An aspartate lodged directly beside an arginine, on a helix crowded with both kinds of charge, is the landmark of this site on a sigma-70 family RNA polymerase sigma factor. Farther along, the charges give way to a patch of alanines and leucines. The binder is an antibody Fv. All structures and binding outcomes here come from computational prediction, not from measurement.

Target sequence: MFEINMTINERLRDIRDLKDAISSLENDKLELEKTYPVQSRRIRKKKARLLVAIRGIKVKRQRMIDLINQLSDENQRKILTLQYIEGVKDKHLVEVSGLKDYREVSSIRQKAIKNLERLQKQLEQPQA

Starting Fv: VH: QITLKESGPTLVKPTQTLTLTCTFSGFTLTDIYVGVSWIRQPPGKALEWLASIWGEILIKYNPSLKSRLTVTKDTSKNQVVLTMTNMDPVDTATYYCARAYRRYFQYWGQGTLVTVSS VL: DIQMTQSPSSLSTSVGDRVTITCRASQDIDYYLAWYQQKPGKAPKLLIYDATNLFSGVASRFSGSGSGTDFTFTISSLQPEDVATYFCQQGDELPYTFGQGTKLEIK

This is the structural model for those sequences.
Amino acid sequence: MFEINMTINERLRDIRDLKDAISSLENDKLELEKTYPVQSRRIRKKKARLLVAIRGIKVKRQRMIDLINQLSDENQRKILTLQYIEGVKDKHLVEVSGLKDYREVSSIRQKAIKNLERLQKQLEQPQA
Amino acid sequence: QITLKESGPTLVKPTQTLTLTCTFSGFTLTDIYVGVSWIRQPPGKALEWLASIWGEILIKYNPSLKSRLTVTKDTSKNQVVLTMTNMDPVDTATYYCARAYRRYFQYWGQGTLVTVSS
Amino acid sequence: DIQMTQSPSSLSTSVGDRVTITCRASQDIDYYLAWYQQKPGKAPKLLIYDATNLFSGVASRFSGSGSGTDFTFTISSLQPEDVATYFCQQGDELPYTFGQGTKLEIK
């Protein structure tokens, strides 16, 4: 129940975790290929499971990135991209964004989150 | 209702392999955010994360113990198995399994004390 | 590995008192911190995640604050059932690591 009630803020924070999961599984795939250069049926099946998982996680991560990129406001896209996609630590956002101060960054981020909530609800509504 | 329970031997001799089974209910490992983790607590000491499996496919181990640990999941069962080789008296601890959500441990089993002695 | 240092190691106080426990990370962990309660003879219970968020079903007298390296856990008004050991845990980098614990007792 907890994960089906995730806020947009929690989903944004997960973008990093999804990137790390992709990297980990890609490394597992590379290690499997290095260990077994001549691939048995069992190894090919394990590799196929890794590829399916990697693709699914990439799609999940890309949906959040696409949602951010649908924001019309340039600064809203910039702040969310810097923080959640590029991994800029919260204390460095003012410097890296070029905005006036942290109050402005925080205000833009909160507006962006509210707009993402709206966009997500639109995507969850079936078109009858 | 989410529940987890650890099962396995409570006494192991040095050099032997420990095998613990986590039986869980109320969730599945189909989502990459959802996992089962193994954490141990030596008597009077801090908790130590051992390993996690998320989404049936993503497995991570504590690097200090990686050569001794194996986590497996039977896709047809709600069970995760931990194997730890070459047990030593310093490995005496209460072993917990827990439902992980991303990086945190939401629901824990009651734990099982494993004593390693000759 | 990221070291998590809790203060104090033990604390004895009265019912109704405000309790404060601190946790310091050896490096910037942003807000990836959780607090757990472990009652005597029981498994840990998640109270707070992402430094400040109350986990489902957890009493509102529990709260967390901080970011970066310095974090604080607070019980606003201590209740008898709060006798336990409290642990912080960082979730920023593997391996996930825990503080040594703070044992809370009632006078």

Binder residues are marked HC or LC for the heavy or light chain and numbered sequentially along each; unmarked residues belong to the target. Each variant is built on the baseline, the best design so far, and compared with it.

The first variant is HC Arg103→Lys, in CDR-H3, where the arginine forms a salt bridge with Asp17 but sits close to Arg16. Predicted binding is much stronger, and this becomes the baseline. Lysine keeps the bridge without the close approach of like charges, and LC Tyr32 gains contact with Arg13. Relief of repulsion is a plausible reason.

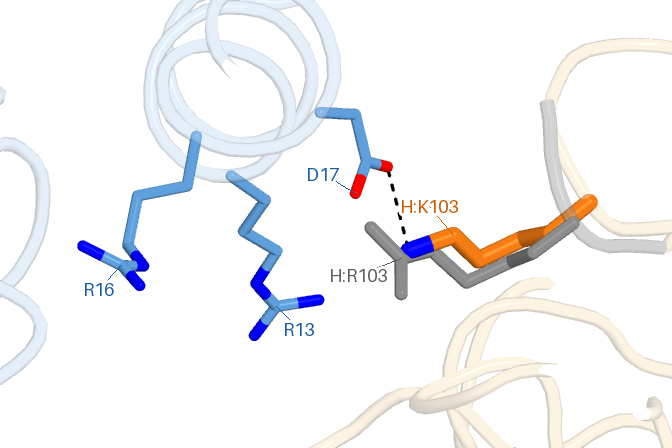
HC Arg103→Lys beside Arg13, Arg16 and Asp17, with the old side chain gray, the new one orange and target residues blue. These views use one predicted model apiece and draw its polar contacts as dashes; the discussion ignores those that don't recur across predictions.

Next comes HC Ile57→Val + HC Lys103→Arg + LC Leu94→Asn. The CDR-H2 isoleucine touches Leu25, Arg49, Leu50 and Ala53, the lysine pairs with Asp17, and the leucine has no consistent partner. Computed binding is about level, so the baseline stays. Valine reaches only Leu25 and Leu50, and the arginine again approaches Arg16. The contacts do not explain why its return costs so little here.

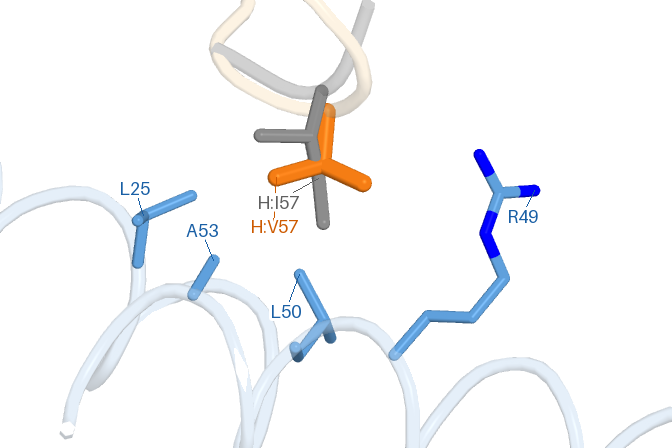
HC Ile57→Val with Leu25, Arg49, Leu50 and Ala53.

HC Leu58→Gln alters a CDR-H2 residue lying against Ala21 and Leu25. The edit is predicted to be very harmful. Glutamine touches the same pair, but probably pays for placing a polar amide on a nonpolar surface.

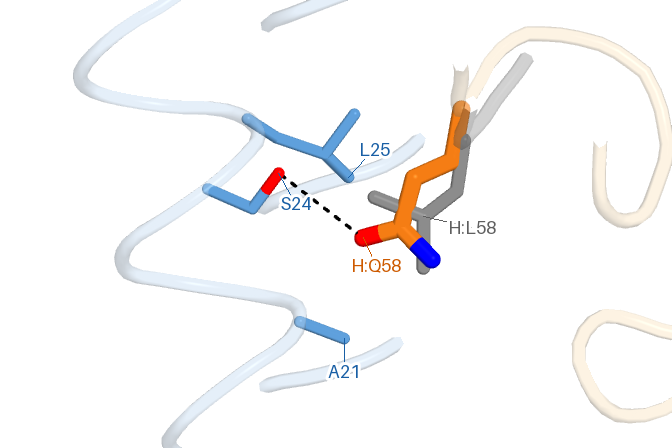
HC Leu58→Gln with Ala21, Ser24 and Leu25.

In HC Tyr33→Phe + HC Leu58→Tyr + LC Tyr31→Gln, three loops change. The CDR-H1 tyrosine touches Met6, Leu18 and Lys60 and hydrogen-bonds to Asp14, the leucine covers Ala21 and Leu25, and the CDR-L1 tyrosine rests on Arg13. The modelled interaction gets stronger, and all three edits are carried forward. HC Phe33 keeps contact with Asp14 and Leu18, while HC Tyr101 now supplies a hydrogen bond to Asp14. HC Tyr58 extends to Ser24, and LC Gln31 hydrogen-bonds to Arg13. No one edit can be given the credit.

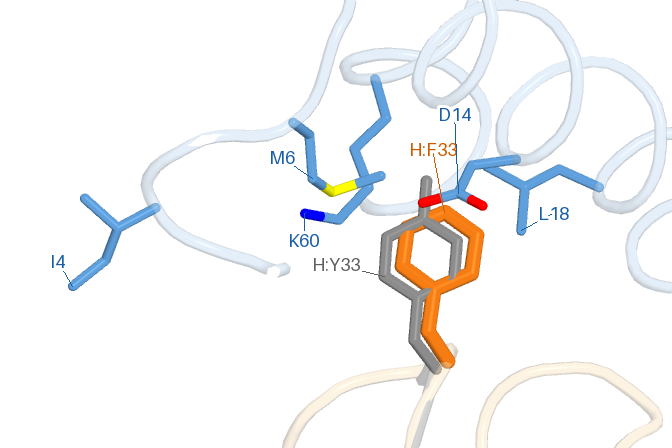
HC Tyr33→Phe with Met6, Asp14, Leu18 and Lys60.

HC Tyr58→Leu reverses one of those edits, removing the ring from Ala21, Ser24 and Leu25. This is predicted to be harmless but no help, so tyrosine stays. Leucine gives up Ser24, while HC Ile57 regains Leu25 and Ala53. Either large hydrophobic side chain seems to serve, suggesting that the previous gain owes more to the other two edits.

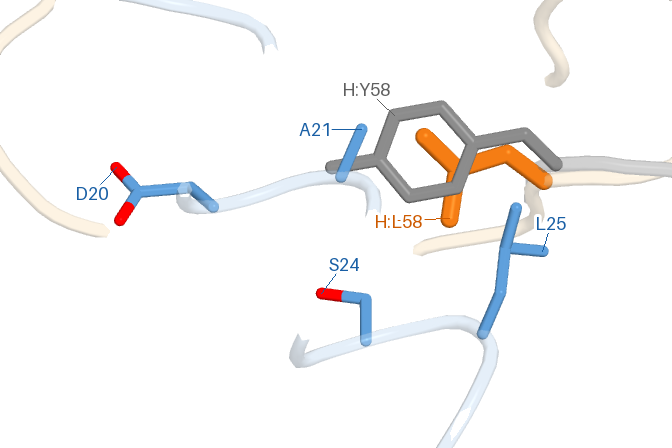
HC Tyr58→Leu with Asp20, Ala21, Ser24 and Leu25.

HC Ile57→Asp + HC Tyr58→Val + LC Asp92→Ser replaces the isoleucine on Arg49 and Leu50, the same tyrosine, and a CDR-L3 aspartate paired with Lys89. Computed binding goes down sharply. The Fv shifts: HC Asp57 forms a salt bridge with Arg49, valine touches only Leu25, and serine finds no lasting partner. New salt bridges, including two elsewhere, apparently cannot make up for the lost nonpolar packing and Lys89 contacts.

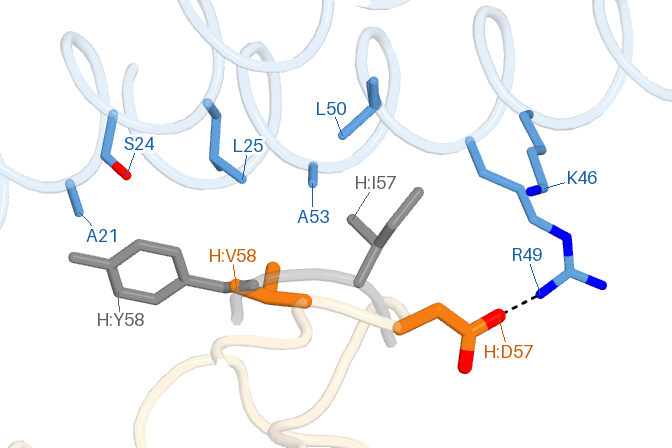
HC Ile57→Asp + HC Tyr58→Val with Ala21, Leu25, Arg49 and Leu50.

The variant HC Val34→His + HC Ile57→Trp + HC Tyr101→Met changes a valine with no regular contact, the isoleucine on Arg49 and Leu50, and a tyrosine touching Phe2 and Asp14. Predicted binding is far weaker. The Fv cannot be placed reliably, so there are no new contacts to interpret. Tryptophan may be too bulky, and methionine lacks the hydroxyl for bonding to Asp14, but neither effect is isolated.

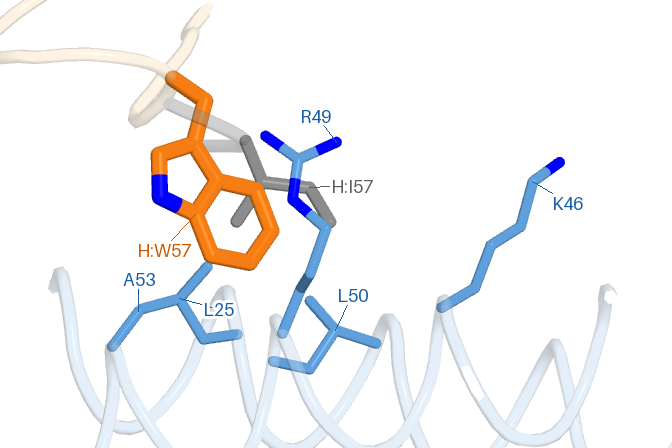
HC Ile57→Trp with Leu25, Arg49, Leu50 and Ala53.

HC Arg102→His + LC Gln31→Asp + LC Asp92→Tyr acts on the charged part of the site. The CDR-H3 arginine bridges Asp14 and Asp17, the glutamine bonds to Arg13, and the aspartate pairs with Lys89. This variant is predicted to bind much more weakly. Histidine and tyrosine offer hydrogen bonds in place of salt bridges, although LC Asp31 gains a bridge to Arg13. Losing a full positive charge beside two aspartates is a likely contributor.

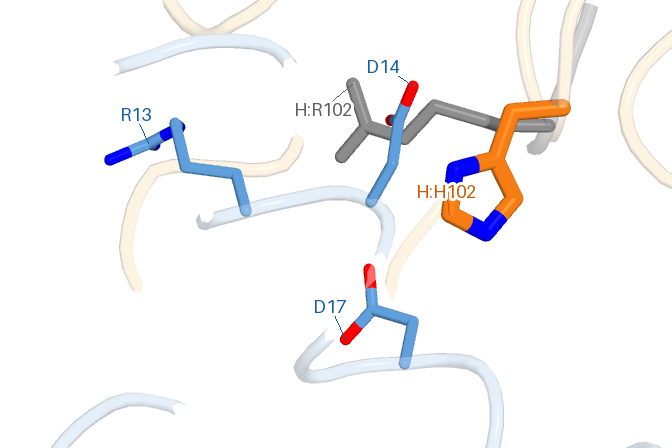
HC Arg102→His with Arg13, Asp14 and Asp17.

With HC Phe33→Leu + HC Tyr58→Met + HC Arg102→Lys, the edits fall on the ring against Asp14 and Leu18, the ring over Ala21, Ser24 and Leu25, and the bridging arginine. The modelled interaction gets weaker. Leucine keeps both partners and lysine both bridges, but methionine misses Ser24, HC Lys103 loses its bridge to Asp17, and HC Ile32 leaves Leu18 and Lys60. The cost may be spread over several small losses.

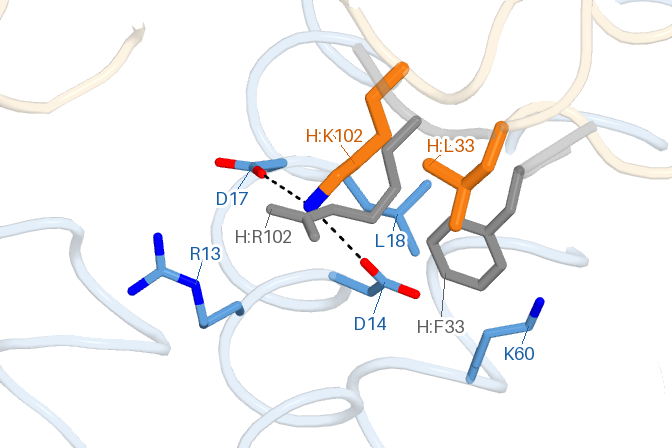
HC Phe33→Leu + HC Arg102→Lys with Asp14, Asp17 and Leu18.

HC Glu56→Asp shortens a CDR-H2 side chain that only grazes Arg49. Predicted binding is essentially unchanged, and the baseline holds. The aspartate makes a salt bridge and a backbone hydrogen bond with Arg49, but these may only repay the cost of shedding water.

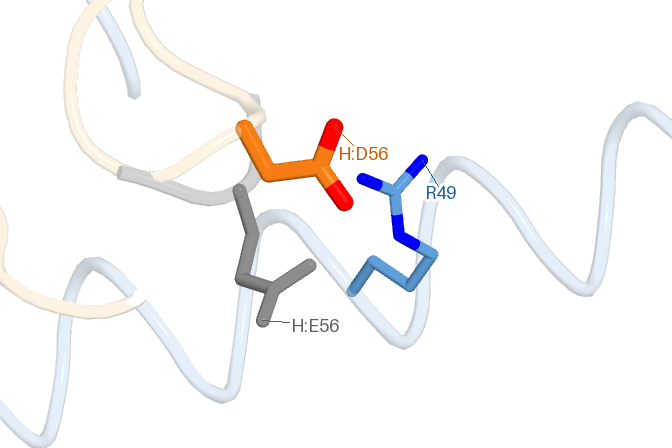
HC Glu56→Asp with Arg49.

HC Phe33→Leu now appears alone, at the position facing Asp14 and Leu18. Computed binding goes up, and the edit joins the baseline. Leucine touches the same two residues, while HC Lys103 trades its salt bridge for packing against Asp17, joined there by LC Tyr32. A smaller side chain may let the neighboring loops settle better. The earlier loss in the variant containing this edit therefore points to its companions, or to the combination.

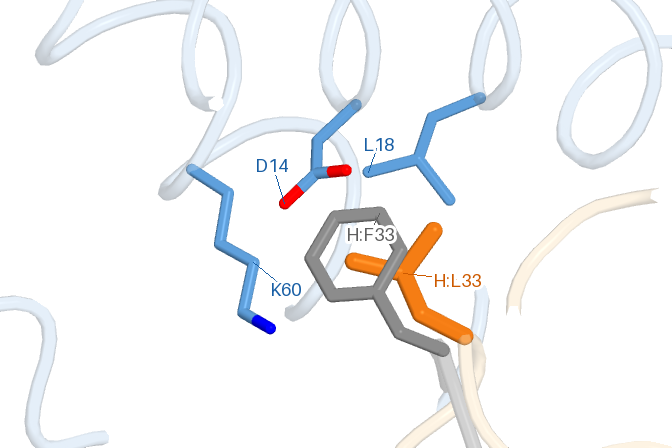
HC Phe33→Leu with Asp14, Leu18 and Lys60.

Another variant combines HC Arg102→Glu + HC Lys103→His + LC Ile29→Asp. The arginine pairs with Asp14 and Asp17, the lysine lies against Asp17, and the isoleucine just brushes Lys89. Together the edits are predicted to be very harmful, and no dependable arrangement of the complex emerges. A glutamate facing two aspartates would presumably be repelled.

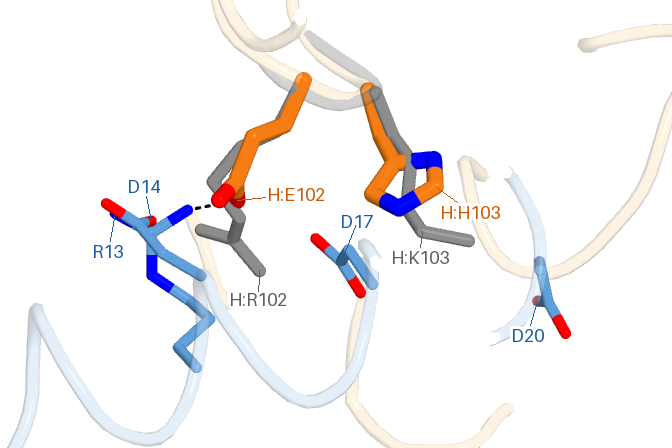
HC Arg102→Glu + HC Lys103→His with Arg13, Asp14, Asp17 and Asp20.

HC Ile57→Trp + HC Tyr58→Asn + HC Arg102→Lys changes both CDR-H2 residues on the patch around Leu25 and Leu50, along with the arginine on Asp14 and Asp17. The modelled interaction gets far weaker, and the placement is too uncertain to read. Asparagine may share glutamine's mismatch with this patch, though the other edits could matter as much.

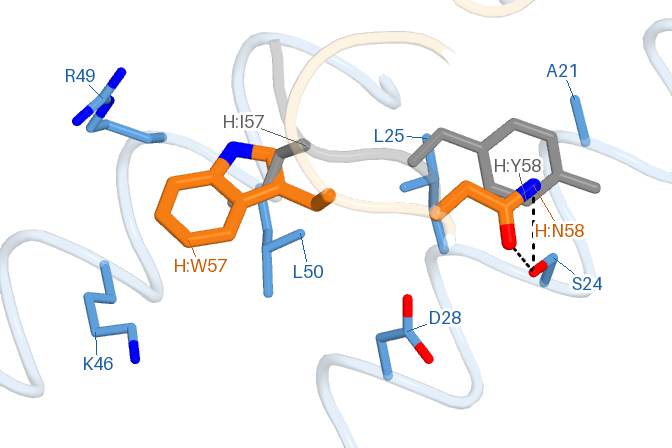
HC Ile57→Trp + HC Tyr58→Asn with Ala21, Leu25, Arg49 and Leu50.

In HC Glu56→Asp + LC Ile29→Val + LC Gln31→Tyr, the outgoing glutamate has a backbone hydrogen bond to Arg49, the isoleucine skims Lys89, and the glutamine bonds to Arg13. The variant is predicted to bind more tightly and becomes the baseline. Aspartate adds a salt bridge to Arg49, valine remains marginal, and the restored tyrosine lies against Arg13 and Arg16, hydrogen-bonding to the latter. Since the aspartate alone made no difference earlier, the LC edits may matter, but neither is tested separately.

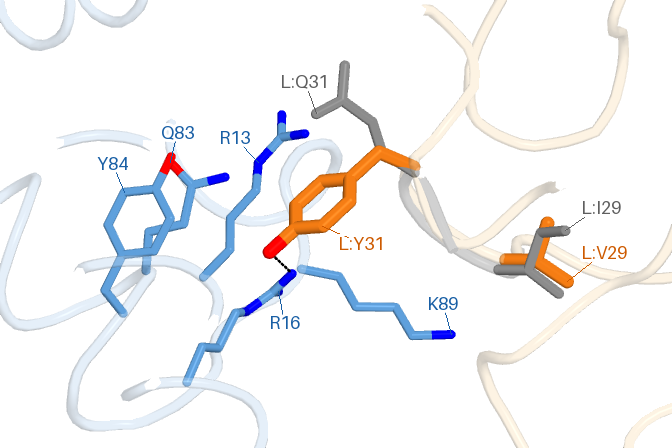
LC Ile29→Val + LC Gln31→Tyr with Arg13, Arg16 and Lys89.

HC Arg102→His + LC Asp30→Arg + LC Asp50→Trp replaces residues that form salt bridges with Asp17, Arg16 and Arg13, respectively. Computed binding goes down steeply. Histidine hydrogen-bonds to Asp14 and Asp17, tryptophan leans on Glu10 and Arg13, and the new arginine sits near Arg16. The lost charge pairing and added repulsion probably act together.

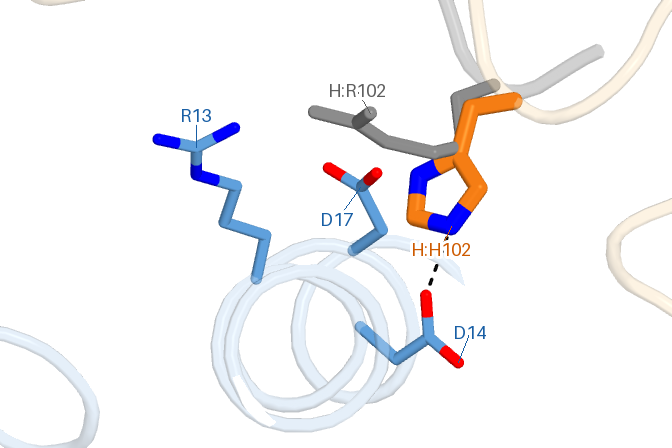
HC Arg102→His beside Arg13, Asp14 and Asp17.

The best design overall is thus the baseline produced by HC Glu56→Asp + LC Ile29→Val + LC Gln31→Tyr. It differs from the start at HC Leu33, HC Asp56, HC Tyr58, HC Lys103 and LC Val29. Its predicted binding is much stronger than the start's, and its interface is confidently modelled.

Final Fv: VH: QITLKESGPTLVKPTQTLTLTCTFSGFTLTDILVGVSWIRQPPGKALEWLASIWGDIYIKYNPSLKSRLTVTKDTSKNQVVLTMTNMDPVDTATYYCARAYRKYFQYWGQGTLVTVSS VL: DIQMTQSPSSLSTSVGDRVTITCRASQDVDYYLAWYQQKPGKAPKLLIYDATNLFSGVASRFSGSGSGTDFTFTISSLQPEDVATYFCQQGDELPYTFGQGTKLEIK

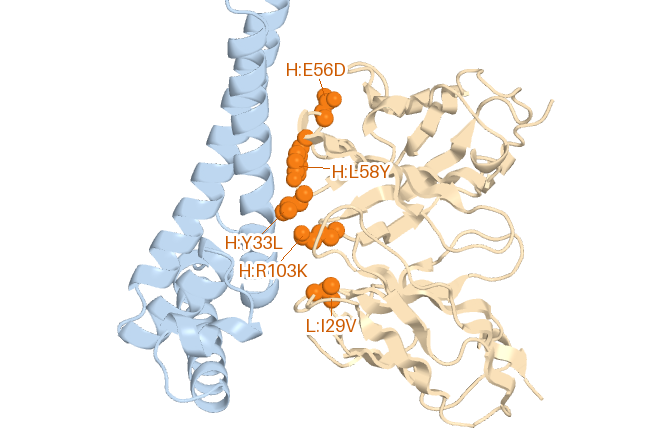
The final complex, with the target pale blue, the binder pale orange and side chains that differ from the start as orange spheres.

Against this target, the predictions favor matching the helix charge by charge. Asp14 and Asp17 are best met by arginine at HC 102, with lysine at HC 103, where arginine comes close to Arg16, though not always at a net cost. On the basic side, the favored design sets LC Asp50 against Arg13, LC Asp30 against Arg16 and LC Tyr31 across both, with LC Asp92 and LC Asp28 reaching Lys89 and Lys91.

On the nonpolar surface, the predictions favor leucine at HC 33 against Leu18, a branched aliphatic residue at HC 57 against Leu50, and leucine or tyrosine at HC 58 over Ala21 and Leu25. The clearest thing to avoid is a polar amide at HC 58. On the evidence of combined edits only, they also disfavor aspartate or tryptophan at HC 57, loss of the positive charge at HC 102, and removal of the LC aspartates at 30, 50 and 92.